# Tuning a minibinder against a SUKH-3 immunity protein

Our target is the SUKH-3 immunity protein of a toxin-antitoxin system.

Target sequence: MTDDYSPETRRALDDAGWTPGRQVDITNLRHWLESSGFKVSEAAERFLPEFVGLVFNISGTGITCARTPFEFNPYLAEGEDDRFNEWGEEIGDILTPLGELENGLFFLGITGSGEVCLVETWVASFGAGKEALENLVRGVRPVVIRK

Starting binder: SLNFDEEVLLEAFENPFLVFLEYFEEIIEDLLEEVSLEDVLEEITEFFVEVFTRNFLRQMARNGEISADEVSDEDYEEIEEVLKEAVEEELEQL

The two are predicted to dock like this:
């Protein structure tokens, strides 16, 4: 199914301003990422035009954890290029910033393989593609990749 | 020297701490198989305090309440010390 988001996740996407086929020009963002020392993967190039600029003001009980607010804005990772690049080397894949979770408590990133991850002093995956959006919106804790 | 509002800090950390515990649960469970509860609680406290202090200061800078250039190591330590005591107290409730 080409649009198989659950009703809850689709509602959150709609509320954030997402629409099917959303594509935002990321030319300035890409230049900023590269000039700031980040690596930009093909997966990031596909993800960011669809999702950058979206803010999810969600809360409440989730499936395995509380639903927490998050947003996709890689500019929020300014100054964190060492963190993302060092984790990329550790996990063996490019790691590009996407935004923040829980009002900036955790950074969000995406691997070259398309996994959306929490990026801190450990790395944990929410999954890839639509699954990642489902887990973020519906409150499923990420699976630890590396610590 | 940085002049921050302790009451704001103490009100702001609790919900993020609970979220942190939920996300850190797998690591906590693994640690408990290898070391004492006291060591795990110390590790949890150190991890959260580091992460939240950075977030708190970043939010203050974004809000224009401070300049990032004006934050000294002593300022970090002061915030971390206040937060550490609060987190330890919160852990005793759990």
């Amino acid at each position: 199914m080409t649009d198989d988001y659950s009703p809850e996740t689709r509602r959150a996407l709609d509320d954030a301003g997402w629409t099917p086929g959303r594509q935002v020009d990321i030319t300035n963002l890409r230049h900023w990422l590269e000039s700031s020392g980040f690596k930009v993967s093909e997966a990031a190039e596909r993800f960011l035009p669809e999702f950058v600029g979206l803010v999810f003001n969600i809360s409440g009980t989730g499936i395995t954890c509380a639903r927490t607010p998050f947003e996709f804005n890689p500019y929020l990772a300014e100054g964190e290029d060492d963190r993302f690049n060092e984790w990329g080397e550790e996990i063996g894949d490019i790691l590009t910033p996407l935004g923040e979770l829980e009002n900036g408590l955790f950074f969000l990133g995406i691997t070259g393989s398309g996994e959306v991850c929490l990026v801190e002093t450990w790395v944990a995956s929410f999954g890839a593609g639509k699954e990642a959006l489902e887990n973020l919106v519906r409150g499923v804790r990420p699976v630890v990749i590396r610590k | 020297s940085l002049n921050f509002d302790e009451e704001v800090l103490l009100e702001a950390f609790e919900n993020p701490f609970l979220v942190f515990l939920e996300y850190f649960e797998e690591i906590i469970e693994d640690l408990l198989e290898e070391v004492s509860l006291e060591d795990v609680l110390e590790e949890i406290t150190e991890f959260f305090v580091e992460v939240f202090t950075r977030n708190f200061l970043r939010q203050m800078a974004r809000n224009g309440e401070i300049s990032a250039d004006e934050v000294s190591d002593e300022d970090y330590e002061e915030i971390e010390e206040v937060l550490k005591e609060a987190v330890e107290e919160e852990l005793e409730q759990l």

Every structure and every effect on binding here comes from a prediction, not a laboratory measurement.

## 1. P16->K, Y23->F and F24->M

Under P16->K, Y23->F and F24->M, all in the binder's first helix, predicted binding is essentially unaffected. K16 gains a salt bridge and a backbone hydrogen bond to target E102. F23 keeps the tyrosine's hydrophobic pocket around target L101, F106 and L118, and M24 still rests on target W122. The effects could be small or could cancel, and the starting sequence remains our working design.

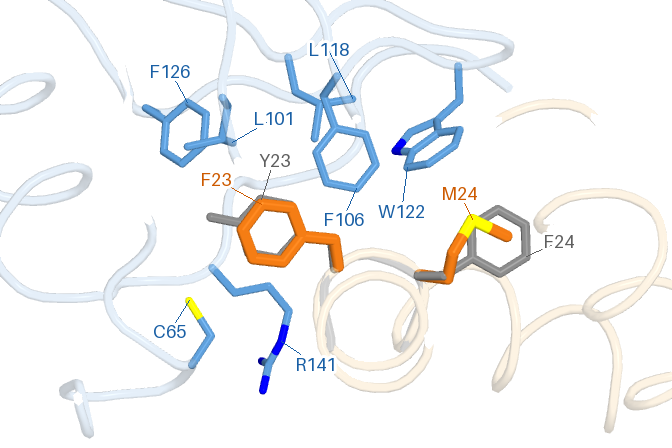
Y23->F and F24->M, old side chains gray and new ones orange, with target residues including F106, L118 and W122 in blue. In every panel, a dashed line is a polar contact in that particular model; only those that persist from model to model count as bonds in the text.

## 2. P16->R

The P16->R variant is predicted to bind less tightly than the working design. Proline only grazes the target, while arginine makes a salt bridge to target E102 and hydrogen bonds to the backbone there. Further along the helix, though, binder I27 loses target V144. These contacts don't clearly explain the decline, and we keep proline.

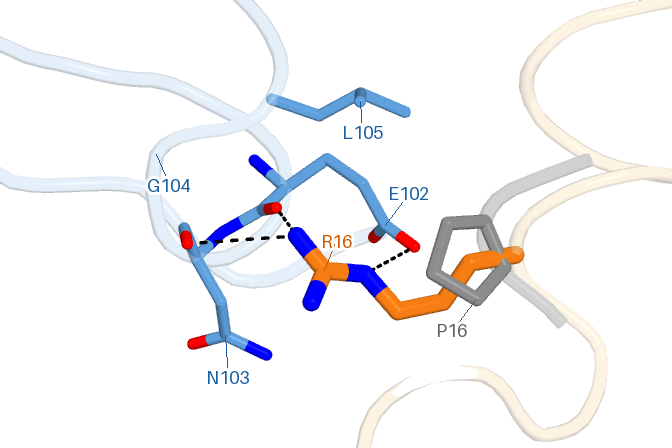
P16->R beside target E102, N103, G104 and L105.

## 3. N55->Q

Introducing N55->Q into the second helix leaves predicted affinity about where it was. The longer amide still lies against target G104 and L105, keeping the hydrogen bond to the N103 backbone but losing the one to G104. That bond seems dispensable, but with nothing gained, asparagine stays.

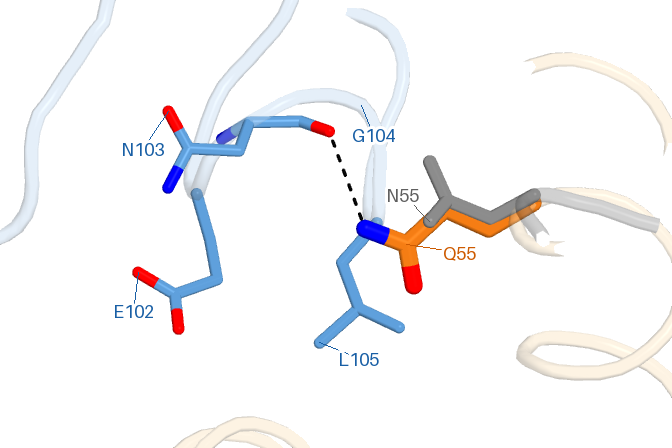
N55->Q near target N103, G104 and L105.

## 4. R62->Y

For R62->Y, in the second helix, the affinity prediction points sharply down. Arginine pairs with target E100 and donates a hydrogen bond to the backbone of target L76. Tyrosine yields no reliable bound structure, so we can only infer that the missing positive charge matters.

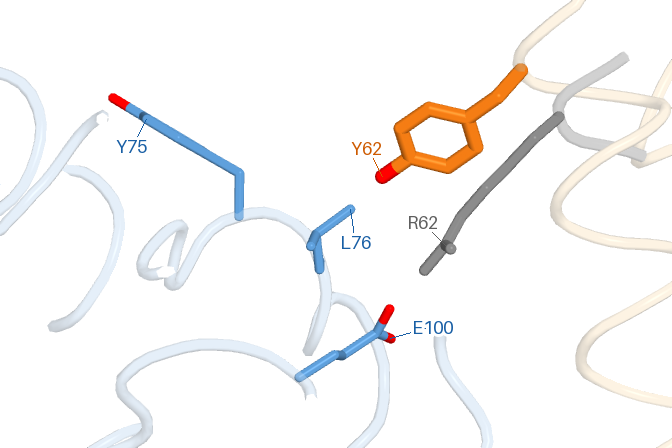
R62->Y with target Y75, L76 and E100.

## 5. F20->Y

Swap in F20->Y, on the first helix, and we end up with a weaker predicted binder. Either ring lies against target F106 and W122. Elsewhere, binder N55 gains a backbone hydrogen bond and binder E26 loses target V144. Perhaps the added hydroxyl is costly to bury among aromatic rings. We keep phenylalanine.

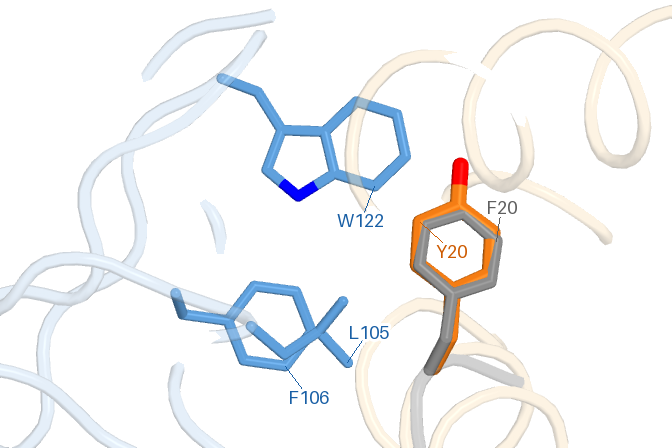
F20->Y beside target L105, F106 and W122.

## 6. E26->P

The E26->P variant is a keeper, predicted to bind better. Glutamate at this first-helix position touches target V144 without making a salt bridge. Proline holds that contact and adds target R141, although binder I27 slips off V144. Proline usually disrupts helices, but its compact ring may suit this surface. This becomes the working design.

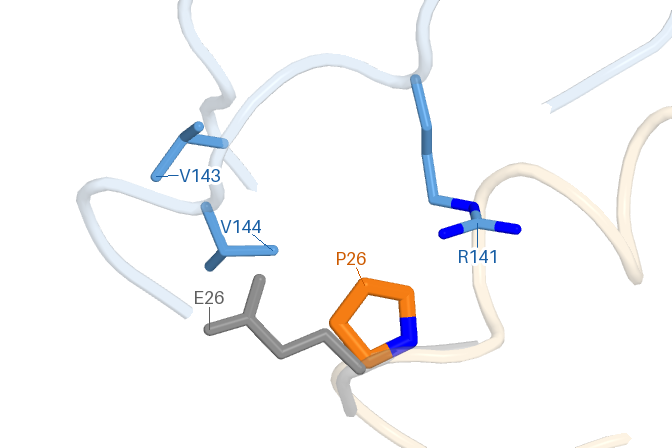
E26->P with target R141, V143 and V144.

## 7. Y23->V, E50->R and R62->L

Under Y23->V, E50->R and R62->L, predicted binding is far worse, and the binder cannot be placed reliably. Beforehand, Y23 fills the hydrophobic pocket, E50 just brushes target T121, and R62 pairs with target E100. Valine may underfill the pocket, and leucine cannot form a salt bridge, but we can't divide the blame. None carries forward.

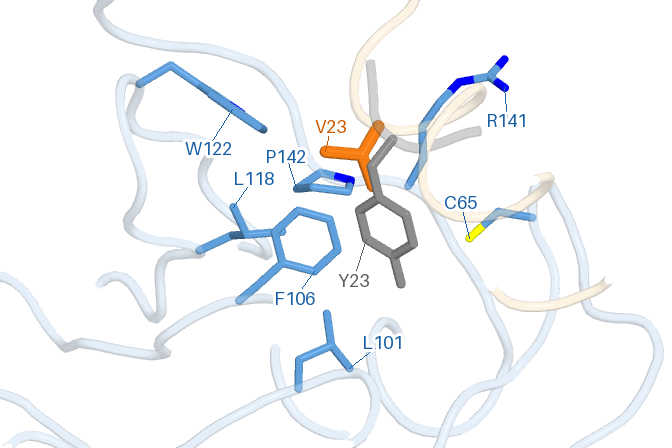
Y23->V among target C65, L101, F106, L118 and P142.

## 8. F52->R

With F52->R, the modelled complex binds far less tightly than the working design. This second-helix phenylalanine makes only light contact with target L105. Arginine finds a salt bridge to target E102, but the whole binder shifts: despite some new contacts, its V19 loses target E102 and its F20 loses target W122. The charge pair apparently comes at the expense of useful packing, so F52 stays.

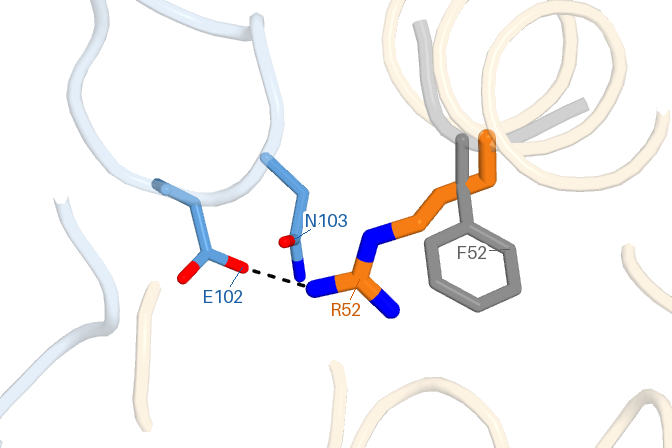
F52->R near target E102 and N103, with the old binder laid onto the new pose.

## 9. R62->E

Introducing R62->E greatly lowers predicted affinity. Arginine's links to target L76 and E100 vanish, and glutamate finds no lasting partner. Repulsion from E100 may contribute, but neutral tyrosine also does badly here, so the likelier common cause is losing arginine's interactions. We keep R62.

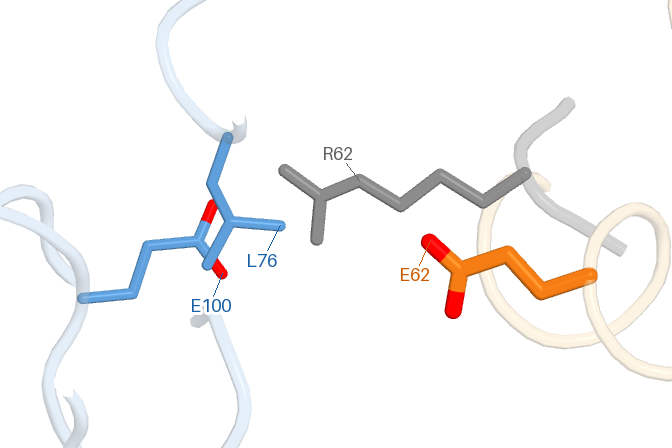
R62->E with target L76 and E100.

## 10. V19->M

For V19->M, in the first helix, predicted affinity goes down. Methionine keeps valine's contacts with target T68 and E102 and also reaches F106. But binder P26 loses target V144, and binder I27 trades target W122 and K147 for V144. The longer side chain may nudge the helix out of place, and we leave it behind.

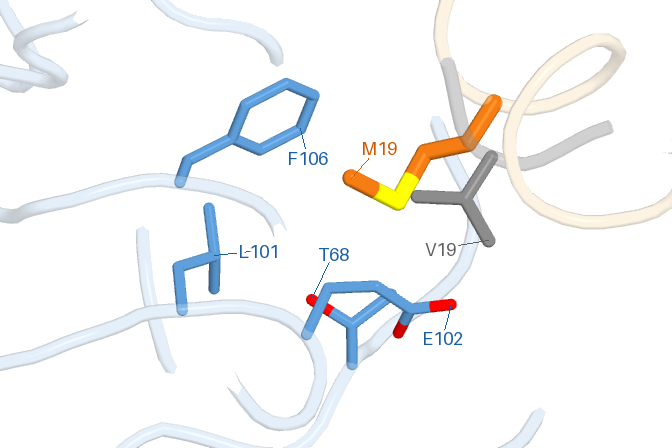
V19->M among target T68, L101, E102 and F106.

## 11. Y23->D, V51->T and R62->W

Swap in Y23->D, V51->T and R62->W, and the binder is predicted to be far weaker, with no trustworthy bound structure. Aspartate would put a charge in tyrosine's greasy pocket, threonine adds polarity where valine meets target L105 and E120, and tryptophan gives up the bridge to target E100. Losing R62 alone might be enough, so we can't judge the others. All three are dropped.

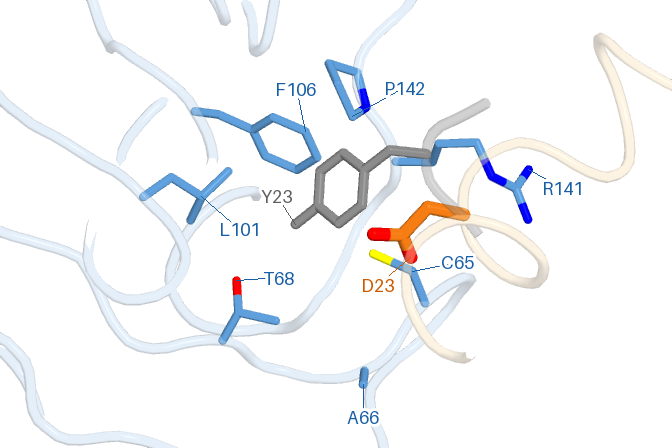
Y23->D near target C65, L101 and F106, with the variant laid onto the earlier design's pose.

## 12. E22->Q, Y23->M and F47->R

The variant with E22->Q, Y23->M and F47->R is one to keep, with better predicted binding. Q22 preserves glutamate's contacts with target C65, A66 and R141. M23 stays in the pocket against target C65, F106, L118 and P142, giving up L101, F126 and a hydrogen bond to T68.

On the second helix, R47 hydrogen bonds to target T121, which phenylalanine hardly reaches. That bond might help, as might methionine's flexibility, but no variant separates the swaps. All three enter the working design.

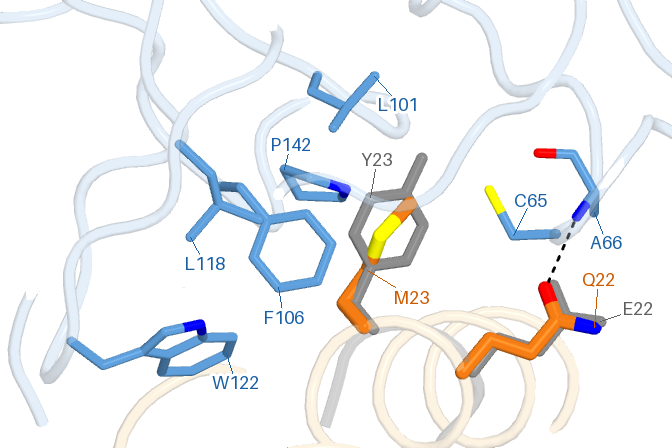
Y23->M and E22->Q with target C65, A66, F106, L118 and P142.

## 13. V51->A

Under V51->A, predicted binding is better. Valine on the second helix presses against target L105 and E120, which alanine only skims. Meanwhile, binder F48 reaches target L105, and binder N55 gains a hydrogen bond to the backbone of target N103. Trimming one side chain plausibly lets its neighbours settle in, and we carry alanine forward.

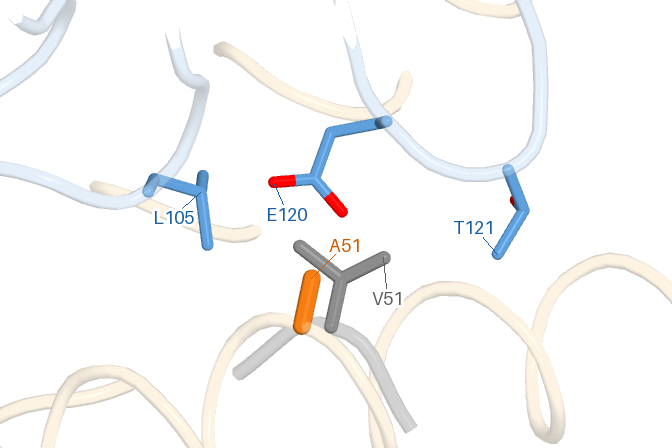
V51->A beside target L105, E120 and T121.

## 14. V19->I

The V19->I variant is expected to bind about as tightly as the working design. Isoleucine keeps target E102 and exchanges F106 for T68. Given methionine's result, this spot may prefer a compact, branched shape. Valine stays.

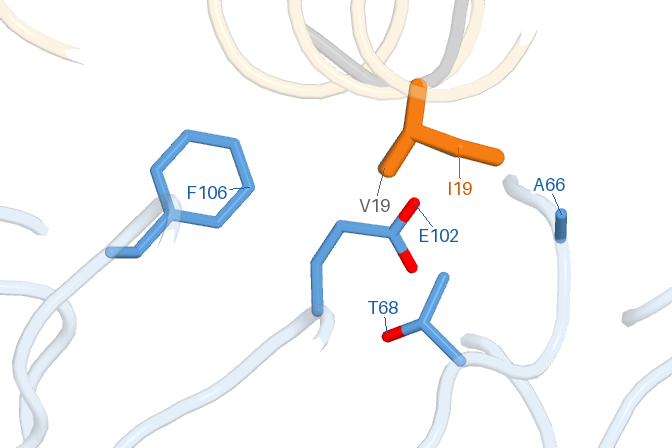
V19->I among target A66, T68, E102 and F106.

## 15. D30->Q

Introducing D30->Q into the first helix keeps computed affinity about level. The salt bridge to target K147 becomes a hydrogen bond, suggesting that a neutral polar partner serves about as well. We retain aspartate.

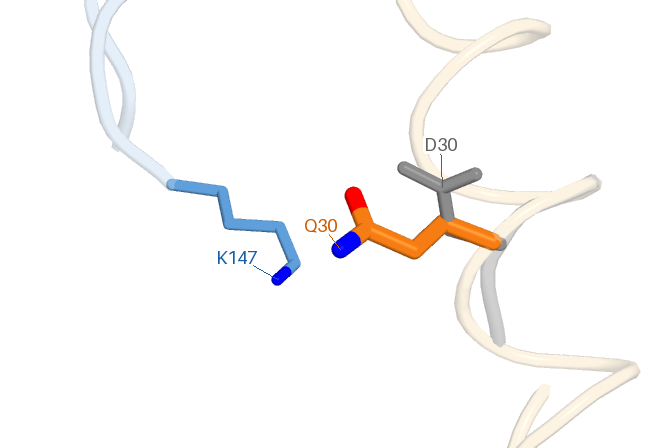
D30->Q with target K147.

## 16. R58->M

For R58->M, in the second helix, the affinity prediction is roughly flat. Arginine pairs with target E80, lies against F107, and hydrogen bonds to the backbone of L76 and E78. Methionine holds none of these, while binder F20 picks up target L105. The contacts don't explain why so much loss costs so little, and R58 stays.

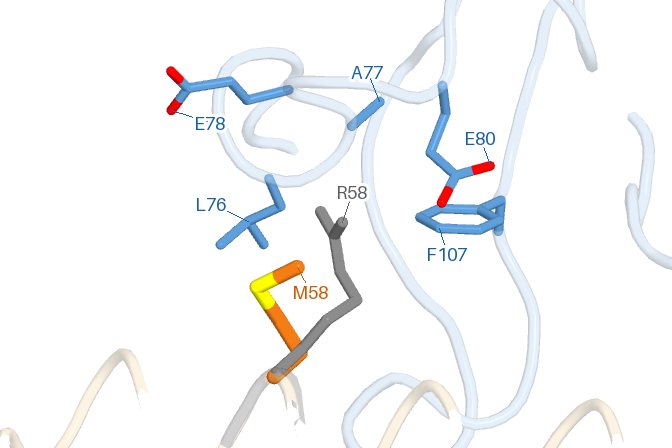
R58->M near target L76, E78, E80 and F107.

## What this target wants

The best design combines E22->Q, Y23->M, E26->P, F47->R and V51->A. It is predicted to bind far better than the start, through a confidently modelled interface.

Final binder: SLNFDEEVLLEAFENPFLVFLQMFEPIIEDLLEEVSLEDVLEEITERFVEAFTRNFLRQMARNGEISADEVSDEDYEEIEEVLKEAVEEELEQL

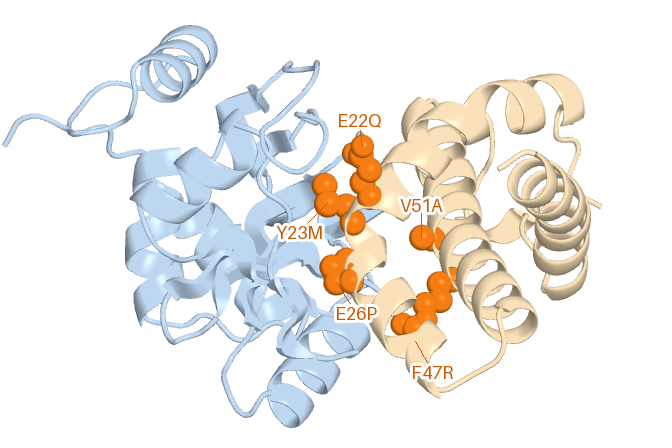
The final complex, target pale blue and binder pale orange, with side chains that differ from the start as orange spheres.

So what do the predictions favor? On the binder's first helix, they favor hydrophobic side chains against the target surface around F106, L118 and W122: valine or isoleucine at 19, phenylalanine at 20, and methionine or an aromatic ring at 23. Proline suits 26, and position 30 accepts an acid or an amide.

On the second helix, they strongly favor arginine at 62, facing target E100 and the L76 backbone, whereas the well-connected arginine at 58 is replaceable. Near target L105, they prefer a small residue at 51 and phenylalanine over arginine at 52. Binder Q22, M23 and R47 are supported as improvements only together.

The predictions argue against replacing R62, adding a hydroxyl at 20, or putting methionine at 19. They also caution against reaching for target E102 with arginine at 16 or 52: each makes the salt bridge, and each lowers predicted affinity.